The target is an Imm50 family immunity protein from Sphingobacterium.

Target sequence: MLLLNIENRDIIKGIYKEKEPRLEDLTLREVSIITGLDVRLIVKFDTRDLPESLPIKWRVRNVNCVQFVVECVDVKLKIVDIIDECQHIKLEIHKEIDSKTVVFRDVFEKVVLALEVKWIYVRSIVGYTDSYEL

Starting minibinder sequence: NVREQYDAFEEIVDLIDKLRDGDIDEEELLEAIREIAKDDEDANAAKDRIKYLLKKMRDRPALRREVIRRAFEFVRQEIELLDFILEFQQ

Co-folded model of the target and the binder:
Amino acid sequence: MLLLNIENRDIIKGIYKEKEPRLEDLTLREVSIITGLDVRLIVKFDTRDLPESLPIKWRVRNVNCVQFVVECVDVKLKIVDIIDECQHIKLEIHKEIDSKTVVFRDVFEKVVLALEVKWIYVRSIVGYTDSYEL
Amino acid sequence: NVREQYDAFEEIVDLIDKLRDGDIDEEELLEAIREIAKDDEDANAAKDRIKYLLKKMRDRPALRREVIRRAFEFVRQEIELLDFILEFQQ
Repeated sequence: MLLLNIENRDIIKGIYKEKEPRLEDLTLREVSIITGLDVRLIVKFDTRDLPESLPIKWRVRNVNCVQFVVECVDVKLKIVDIIDECQHIKLEIHKEIDSKTVVFRDVFEKVVLALEVKWIYVRSIVGYTDSYEL
Repeated sequence: NVREQYDAFEEIVDLIDKLRDGDIDEEELLEAIREIAKDDEDANAAKDRIKYLLKKMRDRPALRREVIRRAFEFVRQEIELLDFILEFQQ
């Protein structure tokens, strides 16, 4: 569950309040690998799972999708098998002793991205309006 | 409490400025952050991330500029998100 595994939990609580965003039907939009002091991974994914109370700015725009930008810190890449469309992706996060295992699976339970990370931070939560089906 | 977190992270930016300028060392920085964070879970997590970054320049002093830049980037991103939440709740 995202709230149990991220470091800046109040960000999600501030938007979703008592609700947790579901991680079982996402669209994976972008994966960026950043090297340097350590390996970091920036992951962008969309959900149609909205907060129960939308702010006025989102309501007037008819926001129907939320994009998360998540930063994984101190990453060890295990599997990268992203071949085609990454719709209907399930994100699983499992806490280990000193790290977390992050797994993205498609509808056939095939792992498209798997990594071991030390910390997970939410960097952005943006509401937008998608006029196409999701 | 979101406002209190925002204020805490703004203080942490000021402390990182002092570290960059040489006015305090890394032990002084971490101690000051600890006092600001108290029992706030997000602030204590931020302290741990900053400690991790500072360890890298302790091992390799040539990385000082990059470590300080990364620490600023991290804390400013937290402030931007908290500011967004404060606006979101209005």

All structures and binding outcomes described here were predicted computationally, not measured.

## Mutant 1: position 89

Mutating the binder's glutamine 89 to leucine ranked far worse than the starting sequence. Gln89, near the end of helix 4, had only grazed the target's Gly14 and Lys17. With leucine, the complex could not be modelled reliably, so there were no new contacts to interpret. A purely hydrophobic side chain may be ill-suited to this spot beside a lysine.

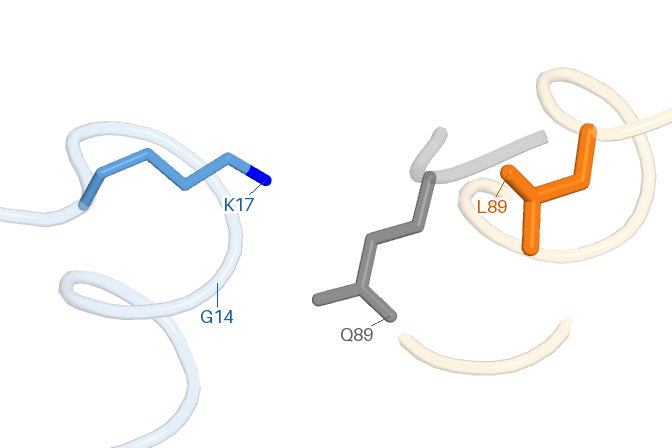
Glutamine 89 to leucine, overlaid on the parent's pose near target Gly14 and Lys17, with the old side chain gray, the new one orange and target residues blue. Only one of the repeated predictions is pictured each time, with dashes for its possible hydrogen bonds; the text follows the consensus of the predictions, so the two can differ.

## Mutant 2: position 42

Changing aspartate 42 to glutamine, in helix 3, had a positive predicted effect. Asp42 had touched the target's Asn8 and Asp10 and hydrogen-bonded to the Asp10 backbone, but this brought two negative charges close together. Neutral Gln42 kept only the Asn8 contact, and the binder's Tyr52 lost its hydrogen bond to target Asp74. Relief of the repulsion probably outweighed the lost bonds. This mutant became the parent sequence.

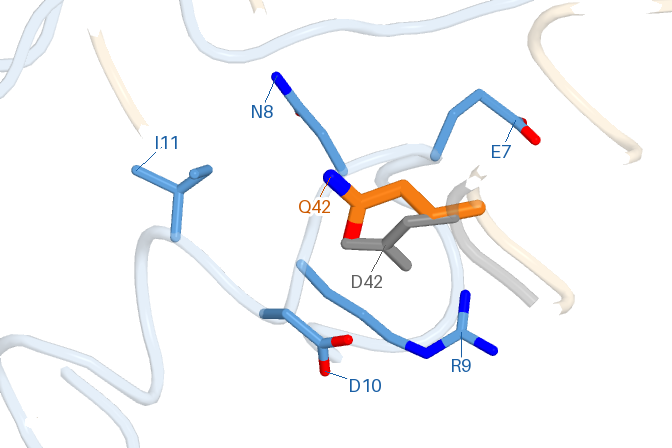
Aspartate 42 to glutamine, beside the target stretch from Glu7 to Ile11.

## Mutant 3: positions 5 and 89

Glutamine 5 to arginine, together with glutamine 89 to asparagine, ranked better. In helix 1, Arg5 replaced a hydrogen bond to the target's Asp10 with a salt bridge. Asn89, shorter than glutamine but still polar, turned a glancing contact into hydrogen bonds with target Lys17 and the backbone of Gly14. The bond from binder Tyr52 to target Asp74 also returned. Either mutation could have supplied the gain, and both were carried forward.

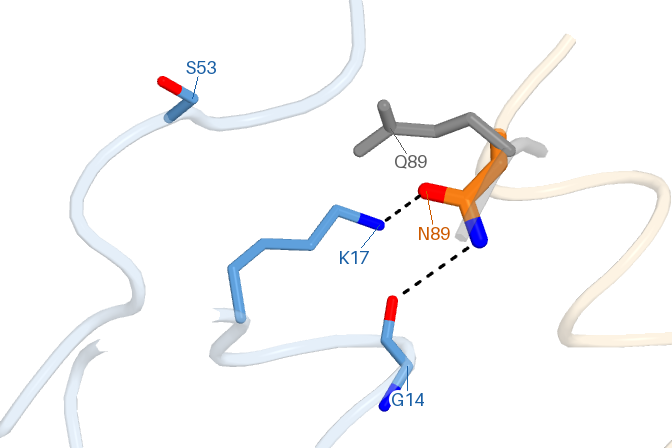
Glutamine 89 to asparagine, with target Gly14, Lys17 and Ser53.

## Mutant 4: position 85

The predicted effect of isoleucine 85 to valine was positive. Ile85, in helix 4, had rested against the target's Ile11, Gly14 and Ile15. Valine gave up Ile15, while the binder's Phe84 gained contact with target Ile125, and its Phe88 with target Pro51. The end of the helix may have settled differently, to the benefit of these neighbors. Val85 joined the parent sequence.

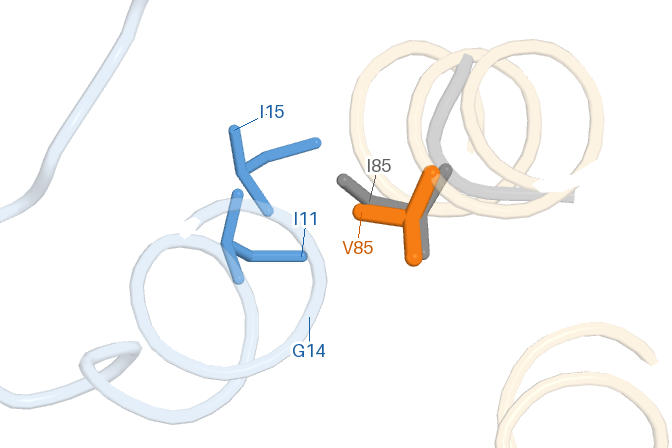
Isoleucine 85 to valine, with target Ile11, Gly14 and Ile15.

## Mutant 5: position 82

With leucine 82 changed to arginine, the design ranked worse. Both side chains touched the target's Ile11 from helix 4, and the small shifts elsewhere offered no clear explanation. A flexible, charged arginine was plausibly a poorer partner for that hydrophobic residue. Leu82 stayed.

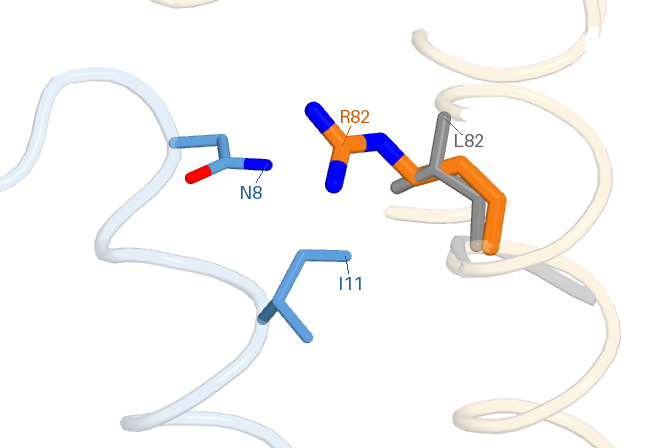
Leucine 82 to arginine, near target Asn8 and Ile11.

## Mutant 6: positions 66 and 82

Combining glutamate 66 to glutamine with leucine 82 to arginine had a strongly negative predicted effect. Glu66, in helix 4, had lain against the target's Leu37, but Gln66 hardly reached it, and Arg82 only brushed target Ile11. The binder's Arg49 also lost target Tyr121, and its Tyr52 lost target Asp38 and Lys118. The drop exceeded that of Arg82 alone, suggesting that Gln66 added a cost in this background. Neither mutation was kept.

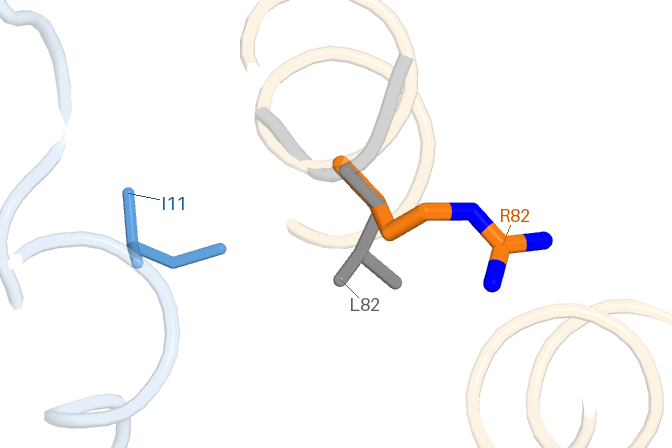
Leucine 82 to arginine in the double mutant, beside target Ile11.

## Mutant 7: positions 78 and 82

Glutamate 78 to glutamine, paired with leucine 82 to arginine, ranked worse than the parent sequence. From helix 4, Glu78 had hydrogen-bonded to the target's Asn8, touched Tyr121 and formed a salt bridge with Arg123. Uncharged Gln78 retained only the hydrogen bond, and Arg82 again made little contact with target Ile11. Since Arg82 alone had a similar effect, the lost salt bridge could not be assigned a cost. Both mutations were dropped.

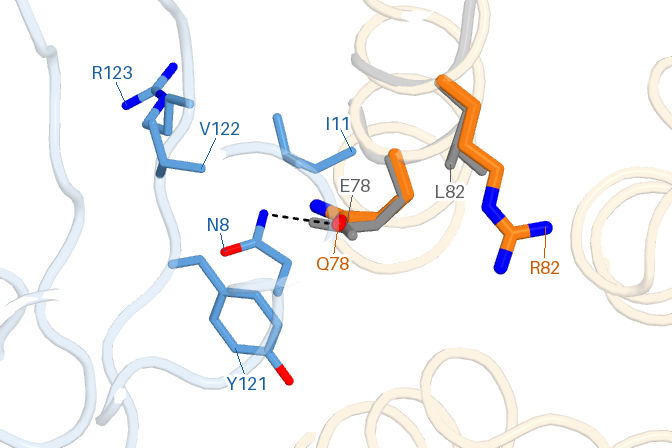
Glutamate 78 to glutamine and leucine 82 to arginine, with target Asn8, Ile11, Tyr121 and Arg123.

## Mutant 8: positions 15 and 84

Leucine 15 to alanine plus phenylalanine 84 to methionine left the ranking about the same. The binder's position 15, in helix 1, had no consistent contact with the target before or after. Phe84, in helix 4, had covered the target's Ile15, Trp58 and Ile125, whereas Met84 reached only Ile15. That broader coverage seemed dispensable, although the two mutations could have offset each other. The parent sequence was unchanged.

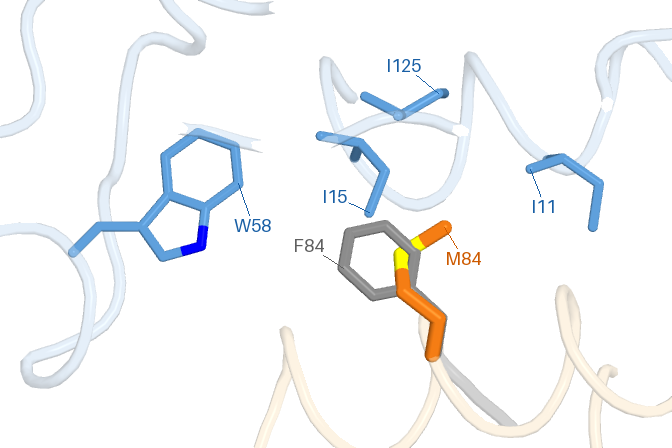
Phenylalanine 84 to methionine, with target Ile11, Ile15, Trp58 and Ile125.

## Mutant 9: position 81

Leucine 81 to phenylalanine ranked far worse. Leu81, in helix 4, had sat against the target's Ile11 and Arg123. The ring kept these contacts and extended to Val122, Ser124 and Ile125. However, binder Glu78 no longer nestled against target Asn8, and binder Tyr52 lost target Asp38 and Lys118. The extra bulk may have pushed the binder out of position, showing that more contact at one site need not mean a better fit. Leucine was retained.

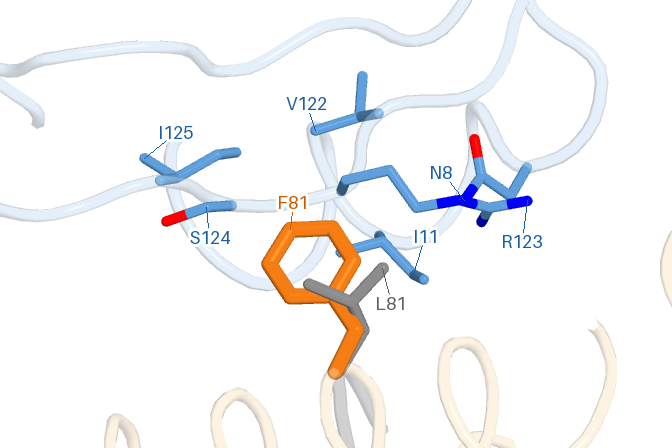
Leucine 81 to phenylalanine, with target Asn8, Ile11 and Val122 to Ile125.

## Mutant 10: positions 2 and 52

The predicted effect of valine 2 to isoleucine with tyrosine 52 to phenylalanine was neutral. Neither residue at position 2, in helix 1, steadily engaged the target. Tyr52, in helix 3, had hydrogen-bonded to the target's Asp38 and leaned on Asp38, Asp74, Lys118 and Trp119. Phe52 lost the hydrogen bond and Lys118 but kept the rest, suggesting that the hydroxyl contributed little. The pair was not adopted.

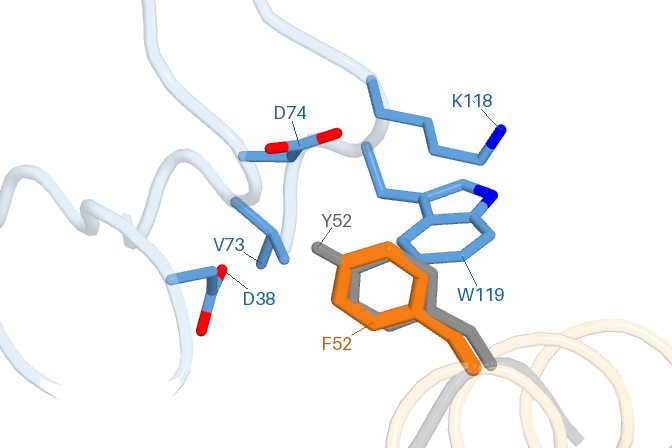
Tyrosine 52 to phenylalanine, with target Asp38, Asp74, Lys118 and Trp119.

## Mutant 11: positions 77 and 82

Glutamine 77 to isoleucine, alongside leucine 82 to arginine, had a negative predicted effect. Gln77, in helix 4, had hydrogen-bonded to the target's Arg123, which isoleucine could only touch. The salt bridge to Arg123 passed from binder Glu78 to binder Glu73, and Arg82 just skimmed target Ile11. The result resembled Arg82 alone, leaving the role of Ile77 unclear. The parent sequence stood.

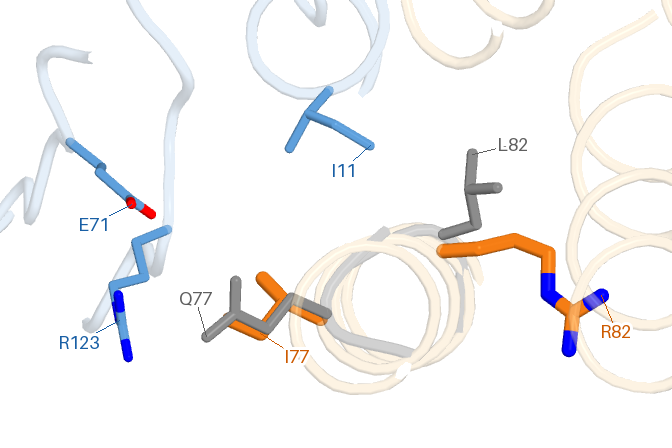
Glutamine 77 to isoleucine and leucine 82 to arginine, with target Ile11, Glu71 and Arg123.

## Mutant 12: position 85

Valine 85 to histidine ranked level with the parent sequence. Like valine, histidine contacted the target's Ile11 and Gly14. The binder's Leu81 and Leu82 lost contact with Ile11 while its Phe84 gained it, so the packing appeared to rearrange with little net effect. Valine remained.

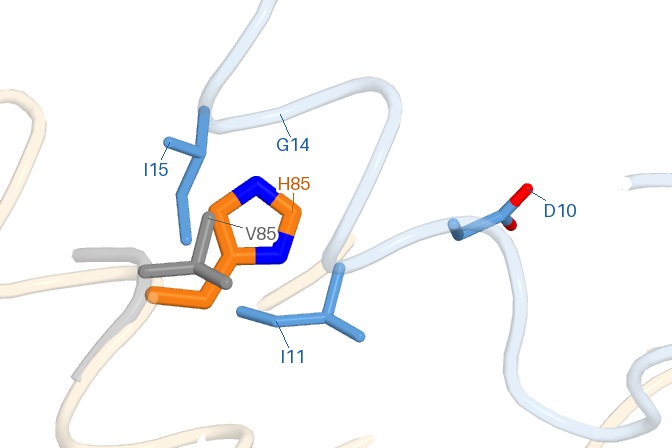
Valine 85 to histidine, with target Asp10, Ile11, Gly14 and Ile15.

## Mutant 13: position 84

Replacing phenylalanine 84 with histidine made little difference to the ranking. His84 exchanged hydrophobic contacts with the target's Ile15, Trp58 and Ile125 for a hydrogen bond to the Ile125 backbone. Together with the methionine result, this suggested a tolerant position. Phe84 was kept.

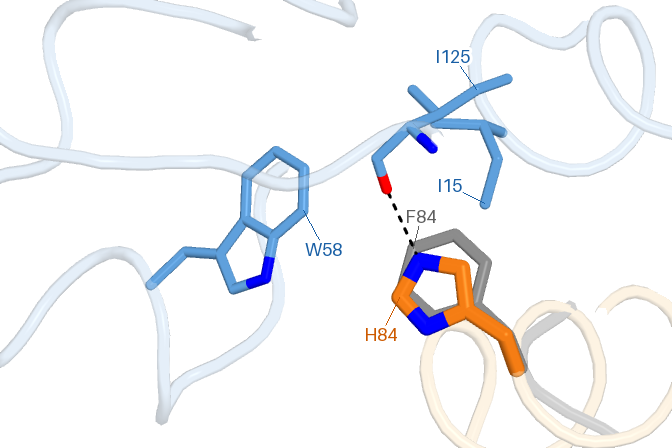
Phenylalanine 84 to histidine, with target Ile15, Trp58 and Ile125.

## Mutant 14: position 52

For tyrosine 52 to isoleucine, the predicted effect was negative. Ile52 touched only the target's Trp119, losing Asp38, Asp74 and Lys118. Because phenylalanine had been tolerated, the reach and flat face of an aromatic ring probably mattered more than the hydroxyl. Tyrosine stayed.

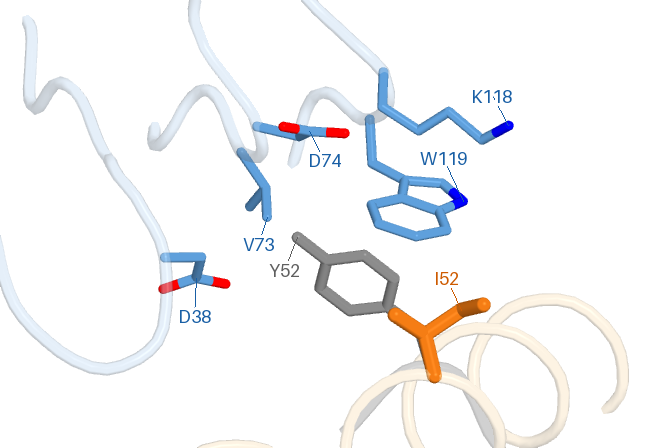
Tyrosine 52 to isoleucine, with target Asp38, Asp74, Lys118 and Trp119.

## Mutant 15: position 81

The leucine 81 to tryptophan mutant ranked far worse. Trp81 added the target's Ser124 to leucine's contacts with Ile11 and Arg123. Meanwhile, hydrogen bonds disappeared between binder Glu78 and target Asn8, and between binder Tyr52 and target Asp38. As with phenylalanine, a large ring seemed to disturb the wider interface, and the mutation was discarded.

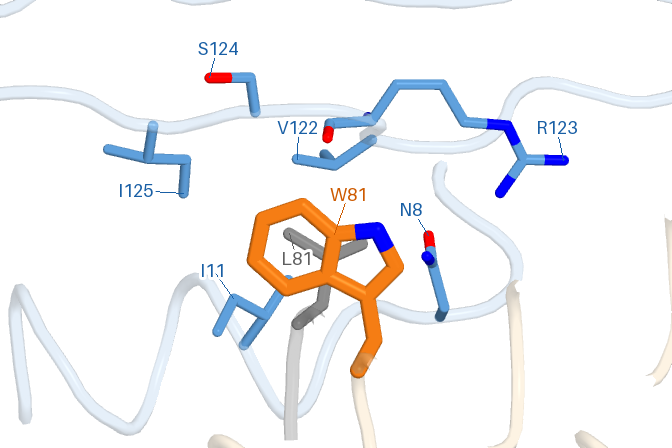
Leucine 81 to tryptophan, with target Asn8, Ile11 and Val122 to Ile125.

## Mutant 16: position 85

Valine 85 to glutamine had no appreciable predicted effect. Gln85 kept the target's Ile11, lost Gly14 and hydrogen-bonded to the Asp10 backbone, while binder Glu78 lost its salt bridge to target Arg123. Since both glutamine and histidine matched valine, small size alone could not explain valine's earlier advantage over isoleucine. The mutation was not carried forward.

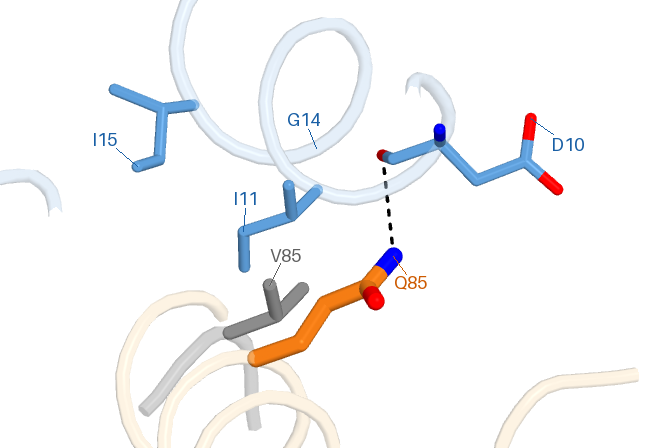
Valine 85 to glutamine, with target Asp10, Ile11, Gly14 and Ile15.

## What the predictions favor

The best design was mutant 4, carrying glutamine 5 to arginine, aspartate 42 to glutamine, isoleucine 85 to valine and glutamine 89 to asparagine. It ranked far better than the start, and its interface was predicted with confidence.

Final sequence: NVRERYDAFEEIVDLIDKLRDGDIDEEELLEAIREIAKDDEQANAAKDRIKYLLKKMRDRPALRREVIRRAFEFVRQEIELLDFVLEFNQ

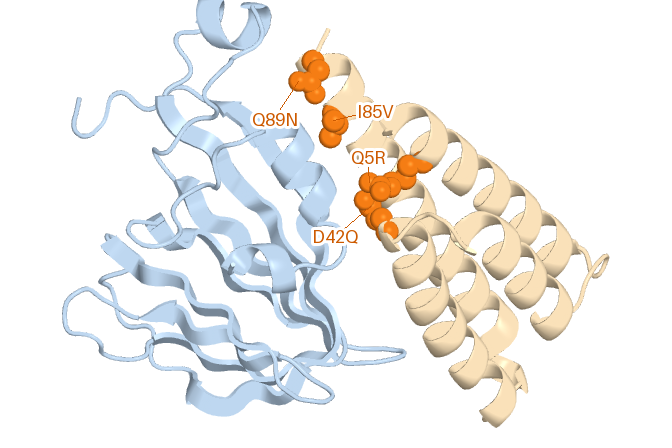
The final complex, with the target pale blue, the binder pale orange and side chains that differ from the start shown as orange spheres.

Binder helices 3 and 4 carried most of the modelled interface. Near the target's Asp10, the predictions favor neutral glutamine over aspartate at binder position 42. They also favor Arg5, opposite Asp10, and Asn89, beside target Gly14 and Lys17, though only as a tested pair. Against target Ile11, they favor leucine at binder positions 81 and 82, and on target Trp119, an aromatic ring at 52. Positions 84 and 85 appear more permissive, including toward polar residues.

Glu66, beside target Leu37, seems worth preserving, as do Gln77 and Glu78 around target Arg123, although none was changed alone. Other binder contacts went untested: Arg49 with target Glu71 and Tyr121, Arg70 with target Asp38, and Phe88 with target Pro55 and Trp58.

The predictions argue against large rings at binder position 81, arginine at 82, isoleucine at 52 or 85, and leucine at 89.